Nanobody substitutions against a ribonuclease H

The target is ribonuclease H from Candidatus Nomurabacteria: MNKTLEIYTDGSSLGNPGPGGWGVVIINNEELIINNEKPNTKNQTPKTNIVELGGGDKNTTNNRMELQAVIEALKYINKNYKENEVTINADSAYVLGGVTTWIHGWEKNGWKTANKKPVLNQELWKELISLVREFKGKINWQKVKGHSGHIYNDKADEIATKYASNQKGN

The starting nanobody, numbered sequentially like the target rather than by an antibody scheme, is: EVQLQASGGGLVQPGGSLRLSCAASGITSDNVEISWYRQAPGKQREVVATIDFSGDTEYQDSVEGRFTISRDMAKNTVYLQMNSLKPEDTAVYFCNADDPSLPSKSYWGQGTQVTVSS

Structure prediction before any mutation:
Amino acid sequence: MNKTLEIYTDGSSLGNPGPGGWGVVIINNEELIINNEKPNTKNQTPKTNIVELGGGDKNTTNNRMELQAVIEALKYINKNYKENEVTINADSAYVLGGVTTWIHGWEKNGWKTANKKPVLNQELWKELISLVREFKGKINWQKVKGHSGHIYNDKADEIATKYASNQKGN
Amino acid sequence: EVQLQASGGGLVQPGGSLRLSCAASGITSDNVEISWYRQAPGKQREVVATIDFSGDTEYQDSVEGRFTISRDMAKNTVYLQMNSLKPEDTAVYFCNADDPSLPSKSYWGQGTQVTVSS
Repeated sequence: MNKTLEIYTDGSSLGNPGPGGWGVVIINNEELIINNEKPNTKNQTPKTNIVELGGGDKNTTNNRMELQAVIEALKYINKNYKENEVTINADSAYVLGGVTTWIHGWEKNGWKTANKKPVLNQELWKELISLVREFKGKINWQKVKGHSGHIYNDKADEIATKYASNQKGN
Repeated sequence: EVQLQASGGGLVQPGGSLRLSCAASGITSDNVEISWYRQAPGKQREVVATIDFSGDTEYQDSVEGRFTISRDMAKNTVYLQMNSLKPEDTAVYFCNADDPSLPSKSYWGQGTQVTVSS
């Protein structure tokens, strides 16, 4: 029996900087593997649990909200799904470039760029990588195109946008 | 190829204001950061302010609250608004384009002189 976690994250900002929000959709599919070559003698409906998380910030940027979404997703799975294999689907080249590639150079270089300036958003990056390293399971990172019609990515976007809009009203 | 054109320097009295402009072309990545650096005579070049495509900013402590970095996406131009200028702000100011990946290519504009003097 395979436990699969699919995670969709999105960040939104109504200005850069400005009101923003982040959204997370976590799908836990506890499915029985059904072999189409053999009759299934046990008729069970797969269980699918969907968790939605979200939050807002009155003065932030899109990149910070994209990072925050992944951070909050990682906090949740570290608490609730400690040894799972998870796939994190994001539509941010910034987040995916950092987490898969750039962060190694940043740490080696003391969190400064080649021109000795501080890495932007480094407090969020440090928190993110700490959570990645804390997770005992396996994390797969996937790029998803924004506004692609993918139902769960669209839901994460909707959550992020809703929270961003709620900040604007204050 | 990335090209940067810095302008807007000049002579100003203490307490005065200047706006530097950095016109940027050839940038093809949404991850590129634009920074203003300055170098006073006999000093090492130092970063003053940074902005990325998303609008994240960082300031040197000595200029925070007085300087504002901003970006006009339609004009592909980054500005440094310098208010409440002090004699210690006297320097050659350079704009720089950088990819956050290390080690990456870094592009520099020509410097523009800012002089704050009575």

All structures and binding outcomes here are computed predictions, and none comes from an experiment.

1. The first mutant is N31->I/S54->L. In the starting nanobody, N31 of CDR1 rests against target W102, while S54 of CDR2 hydrogen-bonds to target N16 and the backbone of N62 and N63. Predicted affinity falls sharply, and no reliable binding pose emerges. Leucine has no hydroxyl to offer that backbone, a plausible cause, though I31 may contribute. The starting design remains the current lead.

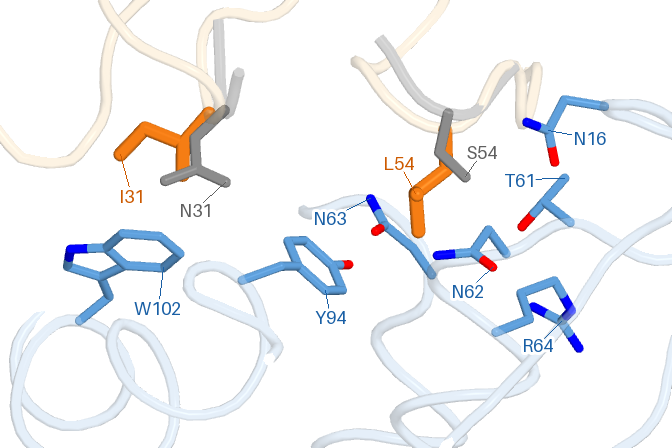
S54->L/N31->I laid onto the starting pose near target N62, N63 and W102, with old side chains gray, new ones orange and target residues blue. Dashes in these pictures mark polar contacts in a single prediction; the text follows the consensus of the predictions, so the two can differ.

2. In D52->N/S101->R, the outgoing D52 of CDR2 touches target L120, and S101 of CDR3 touches target W102. The result is a steep fall in predicted affinity, with the complex left uncertain. Removing an acid and adding an arginine makes the nanobody more positive, which may suit this lysine-rich site poorly.

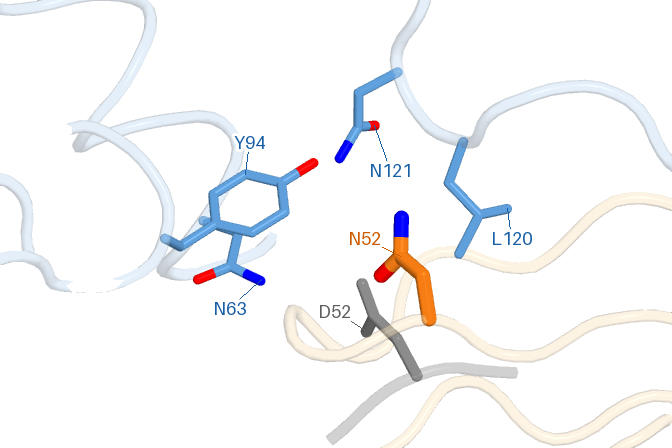
D52->N overlaid on the starting pose, with target N63, L120 and N121.

3. V32->Y/P100->V/S104->N replaces a CDR3 proline lying against target W102 and W106, plus two residues with no consistent target contact. Predicted affinity falls, and the new side chains cannot be placed with confidence. Proline both stiffens a loop and fits well against aromatic rings, so its loss is the natural suspect.

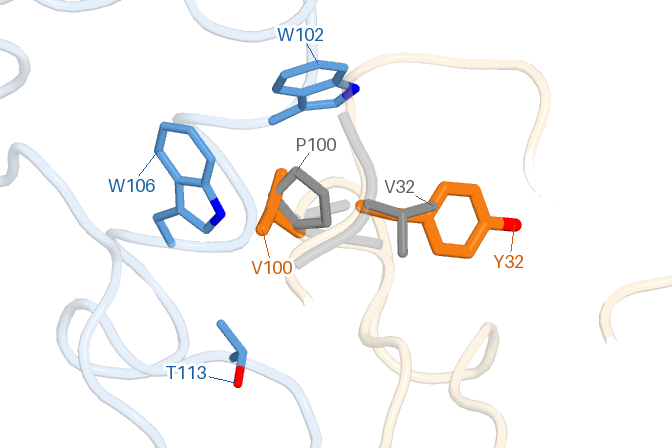
P100->V and V32->Y with target W102 and W106.

4. Next comes E33->S/L102->I. The nanobody's E33, in CDR1, forms a salt bridge with target K117 and touches L120, whereas its L102 makes no lasting contact. Predicted affinity drops a long way, and the pose is unresolved. Serine is short and uncharged, so the missing salt bridge probably matters most.

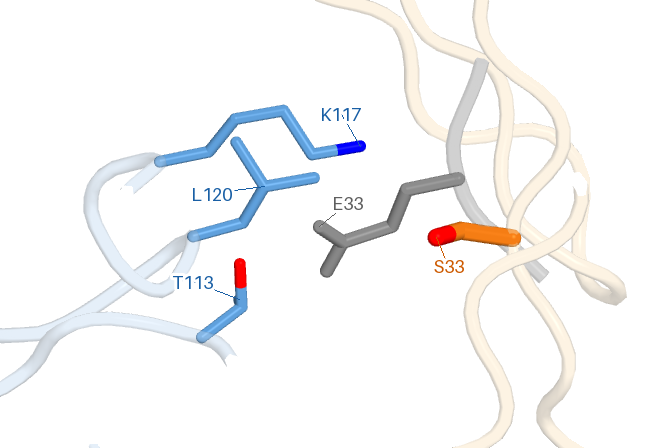
E33->S with target K117 and L120.

5. D56->E/L102->F pairs another change at the nanobody's L102 with a longer acid at CDR2 position 56, where aspartate hydrogen-bonds to target T61 and N121. A large fall in predicted affinity follows, without a dependable pose. Glutamate keeps the charge but may overshoot those partners, although an effect of F102 cannot be excluded.

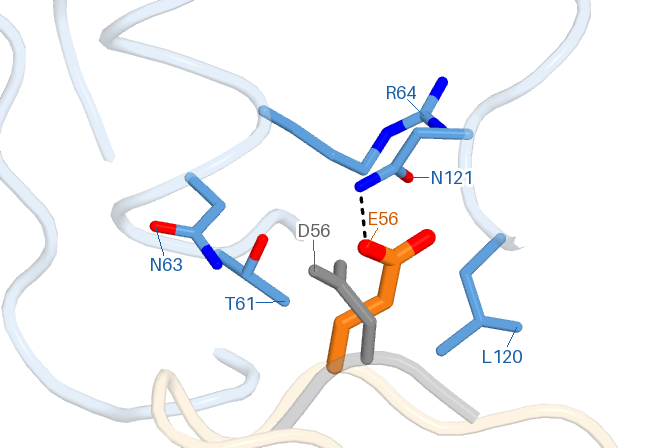
D56->E with target T61, R64 and N121.

6. E33->P/D56->T removes both the acid paired with target K117 and the acid bonded to target T61 and N121. Predicted affinity falls heavily, and no clear binding mode is found. Neither replacement is charged, and proline may also distort CDR1, so either could be responsible.

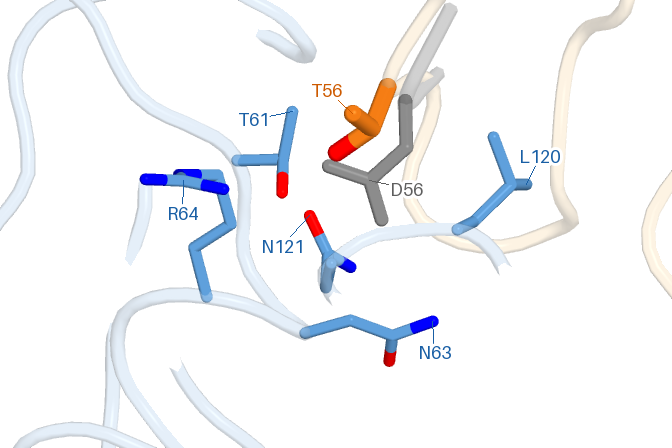
D56->T overlaid on the starting pose, with target T61 and N121.

7. In F53->N/D98->E/S104->N, only D98 of CDR3 has steady contacts to begin with: a hydrogen bond to target N115 and a salt bridge with K117. Predicted affinity rises. E98 keeps the salt bridge, lies against N115 and hydrogen-bonds to target T113, while N53 grazes target N16 and N104 stays free. Glutamate's extra reach is a likely explanation, though it is not tested alone. This mutant becomes the current lead, with all three substitutions carried forward.

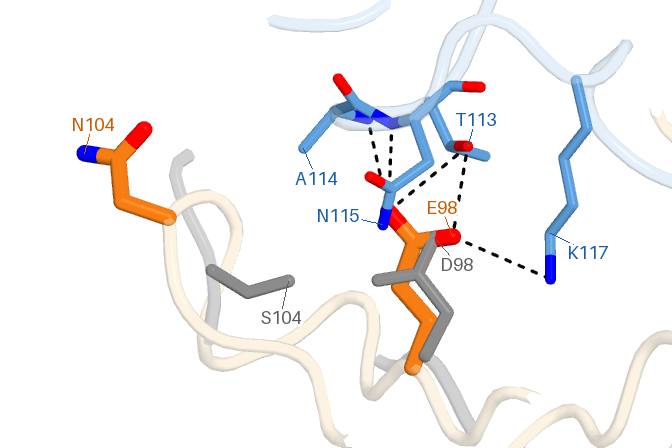
D98->E and S104->N with target T113, N115 and K117.

8. S35->Y/E98->W/P100->D replaces two partners of target K117, the hydrogen-bonding S35 of CDR1 and the salt-bridging E98, along with the proline against target W102. Compared with the current lead, predicted affinity falls steeply and the pose becomes unreliable. Large aromatics probably crowd the lysine while removing a countercharge, and aspartate is a poor match for a tryptophan face.

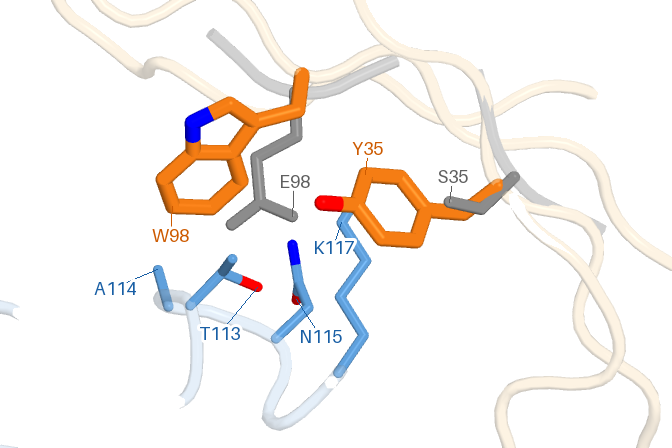
E98->W and S35->Y overlaid on the current lead's pose, with target N115 and K117.

9. T50->A/S54->L alters CDR2, where T50 sits against target K117 and L120, and S54 bonds to the backbone of target N62 and N63. Predicted affinity falls far, with no convincing complex. Alanine offers less surface than threonine, but leucine at 54 has now accompanied two losses with different partners, which strengthens suspicion of it.

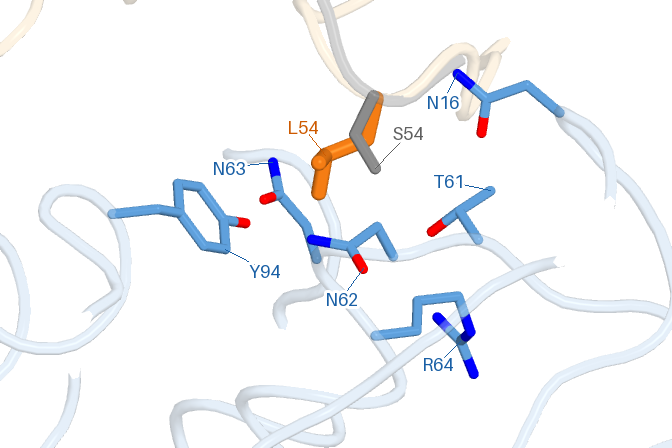
S54->L overlaid on the current lead's pose, with target N62 and N63.

10. N31->F/V32->Y puts two aromatics into CDR1, where N31 touches target W102 and V32 has no regular partner. Predicted affinity rises sharply. F31 spreads across target A93, Y94 and W102, while Y32 makes no steady contact, and the nanobody's D52 loses a hydrogen bond to target N63. Burying a phenyl ring in this aromatic patch probably drives the gain, though Y32 could help by shaping the loop. Both substitutions are kept, making this the current lead.

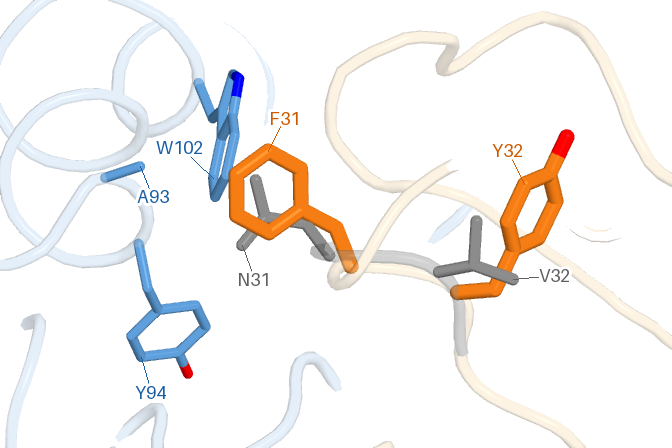
N31->F and V32->Y with target A93, Y94 and W102.

11. The next mutant is D52->N/D56->F/N96->Q. In the current lead, D52 touches target L120, D56 bonds to target T61 and N121 while lying against R64, and N96 of CDR3 just brushes target N115. Predicted affinity falls markedly, leaving the pose in doubt. Phenylalanine cannot make the aspartate's hydrogen bonds, and losing two acids near an arginine may add to the cost.

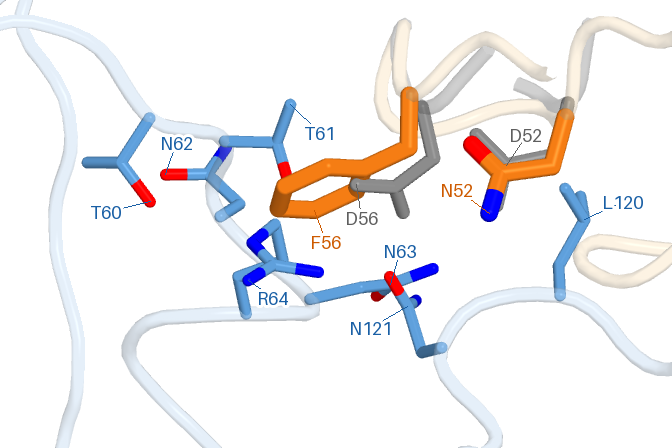
D56->F and D52->N overlaid on the current lead's pose, with target T61, R64, L120 and N121.

12. S54->G/E98->D/P100->L changes the serine at target N62 and N63, the glutamate engaging target T113, N115 and K117, and the proline at target W102. Predicted affinity is much lower, and no trustworthy pose is obtained. Glycine lacks the hydroxyl, aspartate has less reach and leucine may loosen CDR3, but their effects cannot be separated.

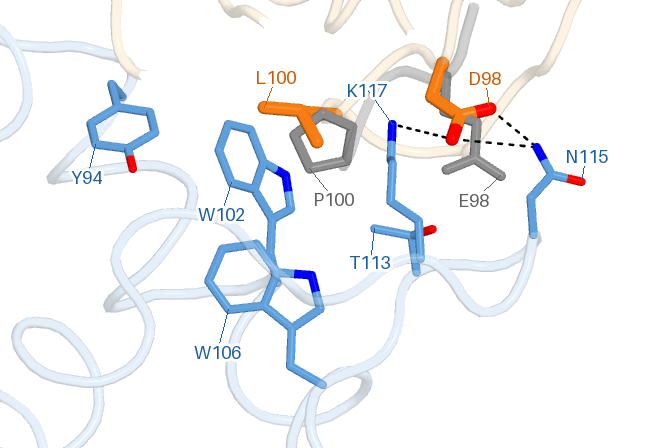
E98->D and P100->L with target W102, T113, N115 and K117.

13. D56->E/N96->H/E98->N lengthens the acid at target T61 and N121, changes a marginal neighbor of target N115, and replaces an acid paired with target K117. Again predicted affinity falls steeply, with the binding mode undetermined. Asparagine cannot form a salt bridge, and glutamate at 56 may fit poorly, as suspected in mutant 5.

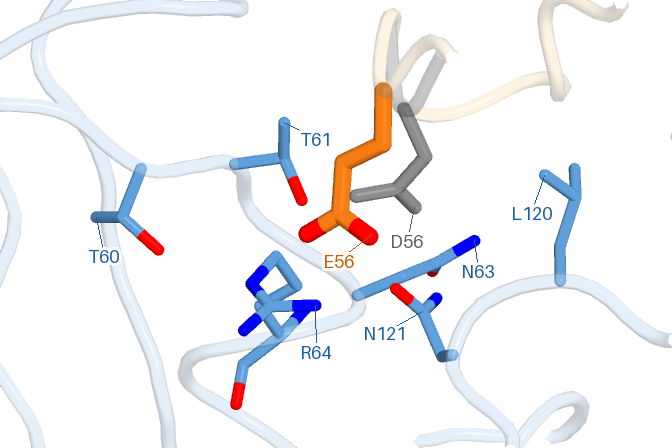
D56->E overlaid on the current lead's pose, with target T61, R64 and N121.

14. In D56->L/E58->F/S101->Y, the outgoing residues bond to target T61 and N121, skim target L120 and touch target W102, respectively. Predicted affinity takes a large fall, and the nanobody has no well-defined placement. Leucine at 56 would leave polar target groups unpartnered, which may outweigh anything the new rings offer.

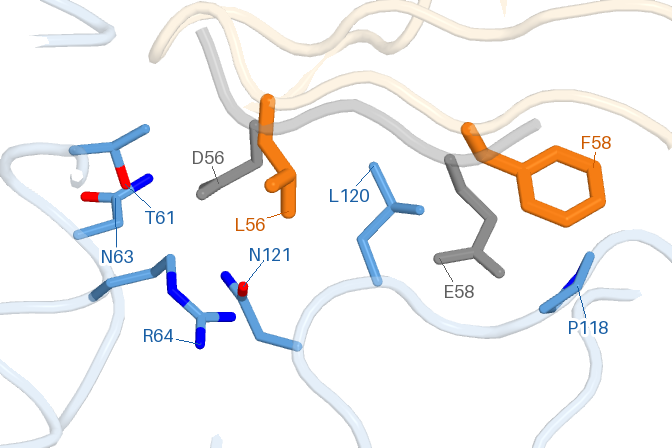
D56->L and E58->F with target T61, R64, L120 and N121.

15. N96->Q/P100->L changes two CDR3 residues, one scarcely reaching target N115 and the other resting on target W102. Predicted affinity falls substantially, although this time a pose can be read. Q96 and the nanobody's S35 gain hydrogen bonds to target K117, and L100 meets target Y94 and W102. Meanwhile F31 loses target Y94, framework Y37 no longer lies snugly against target N115, and S101 leaves target W102. Leucine may be displacing its neighbors, a reminder that new contacts can come at the expense of existing ones.

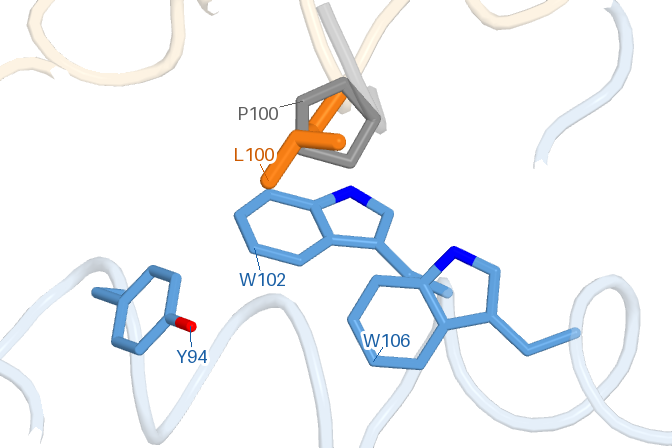
P100->L with target Y94, W102 and W106.

16. F31->S/D56->E/S101->D replaces the ring covering target A93, Y94 and W102, the aspartate at target T61 and N121, and the serine beside target W102. There is a severe fall in predicted affinity, and no credible pose. Small polar residues probably serve the aromatic patch poorly, and E56 again accompanies a loss.

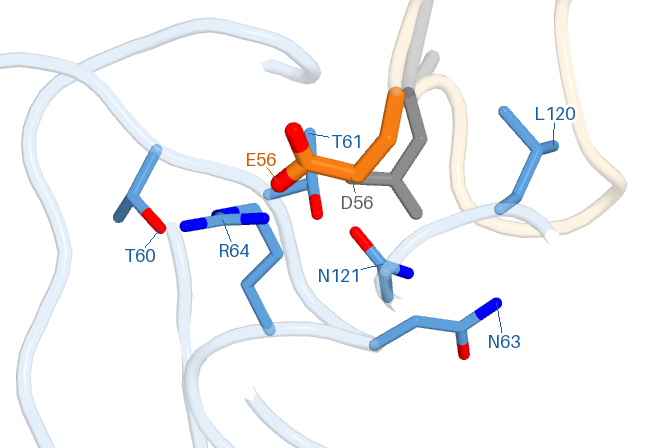
D56->E overlaid on the current lead's pose, with target T61, R64 and N121.

17. S54->F/S106->F exchanges two hydrogen-bonding serines, one at the backbone of target N62 and N63, the other in CDR3 at target N115. Predicted affinity falls sharply, and the pose is uncertain. Phenylalanine can replace neither hydroxyl and may be too bulky for these polar sites.

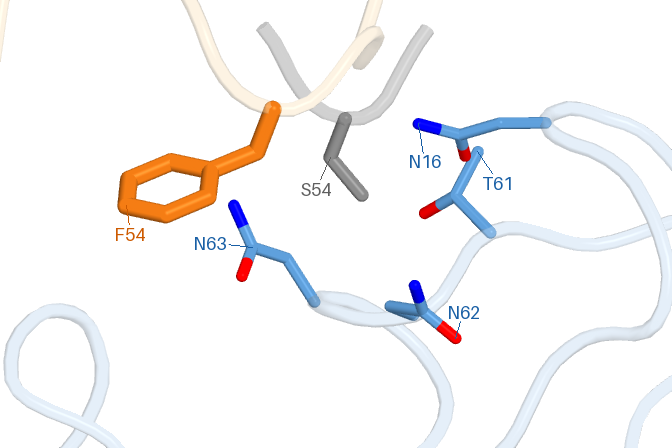
S54->F with target N16, N62 and N63.

The best design overall is mutant 10, which carries N31->F/V32->Y/F53->N/D98->E/S104->N and has a confidently modelled interface and much higher predicted affinity than the start. Its sequence is: EVQLQASGGGLVQPGGSLRLSCAASGITSDFYEISWYRQAPGKQREVVATIDNSGDTEYQDSVEGRFTISRDMAKNTVYLQMNSLKPEDTAVYFCNAEDPSLPNKSYWGQGTQVTVSS

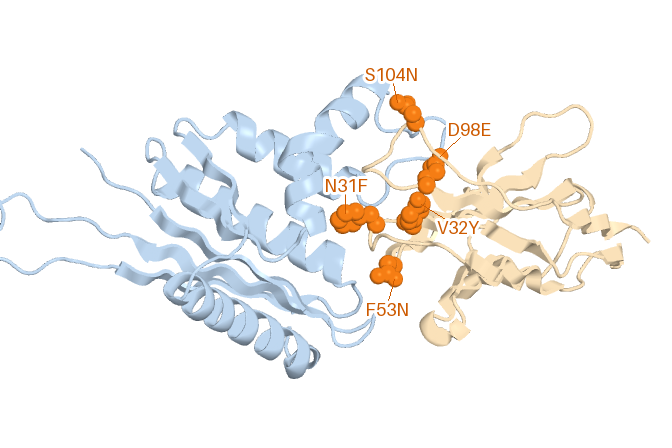
The final complex, with the target pale blue, the nanobody pale orange and side chains that differ from the start as orange spheres.

The predictions favor a binder that serves three parts of this target. The aromatic patch around target Y94 and W102 suits phenylalanine at nanobody position 31, with compact P100 and S101 alongside. The target loop from T113 to L120 suits glutamates at 33 and 98 flanking K117, hydrogen bonds from Y37, E98 and S106 to N115, and close contact from V47, T50 and D52. The polar stretch from target T61 to R64, together with N121, suits short hydrogen-bonding side chains: serine at 54 and aspartate at 56.

The predictions disfavor removing the acids around target K117, replacing the nanobody's P100, putting bulky hydrophobic residues at 54 or 56, and even lengthening D56 to glutamate. Because every mutant combines substitutions, these preferences are inferences, strongest at 54, 56 and 100, where several different replacements all accompany a fall in predicted affinity.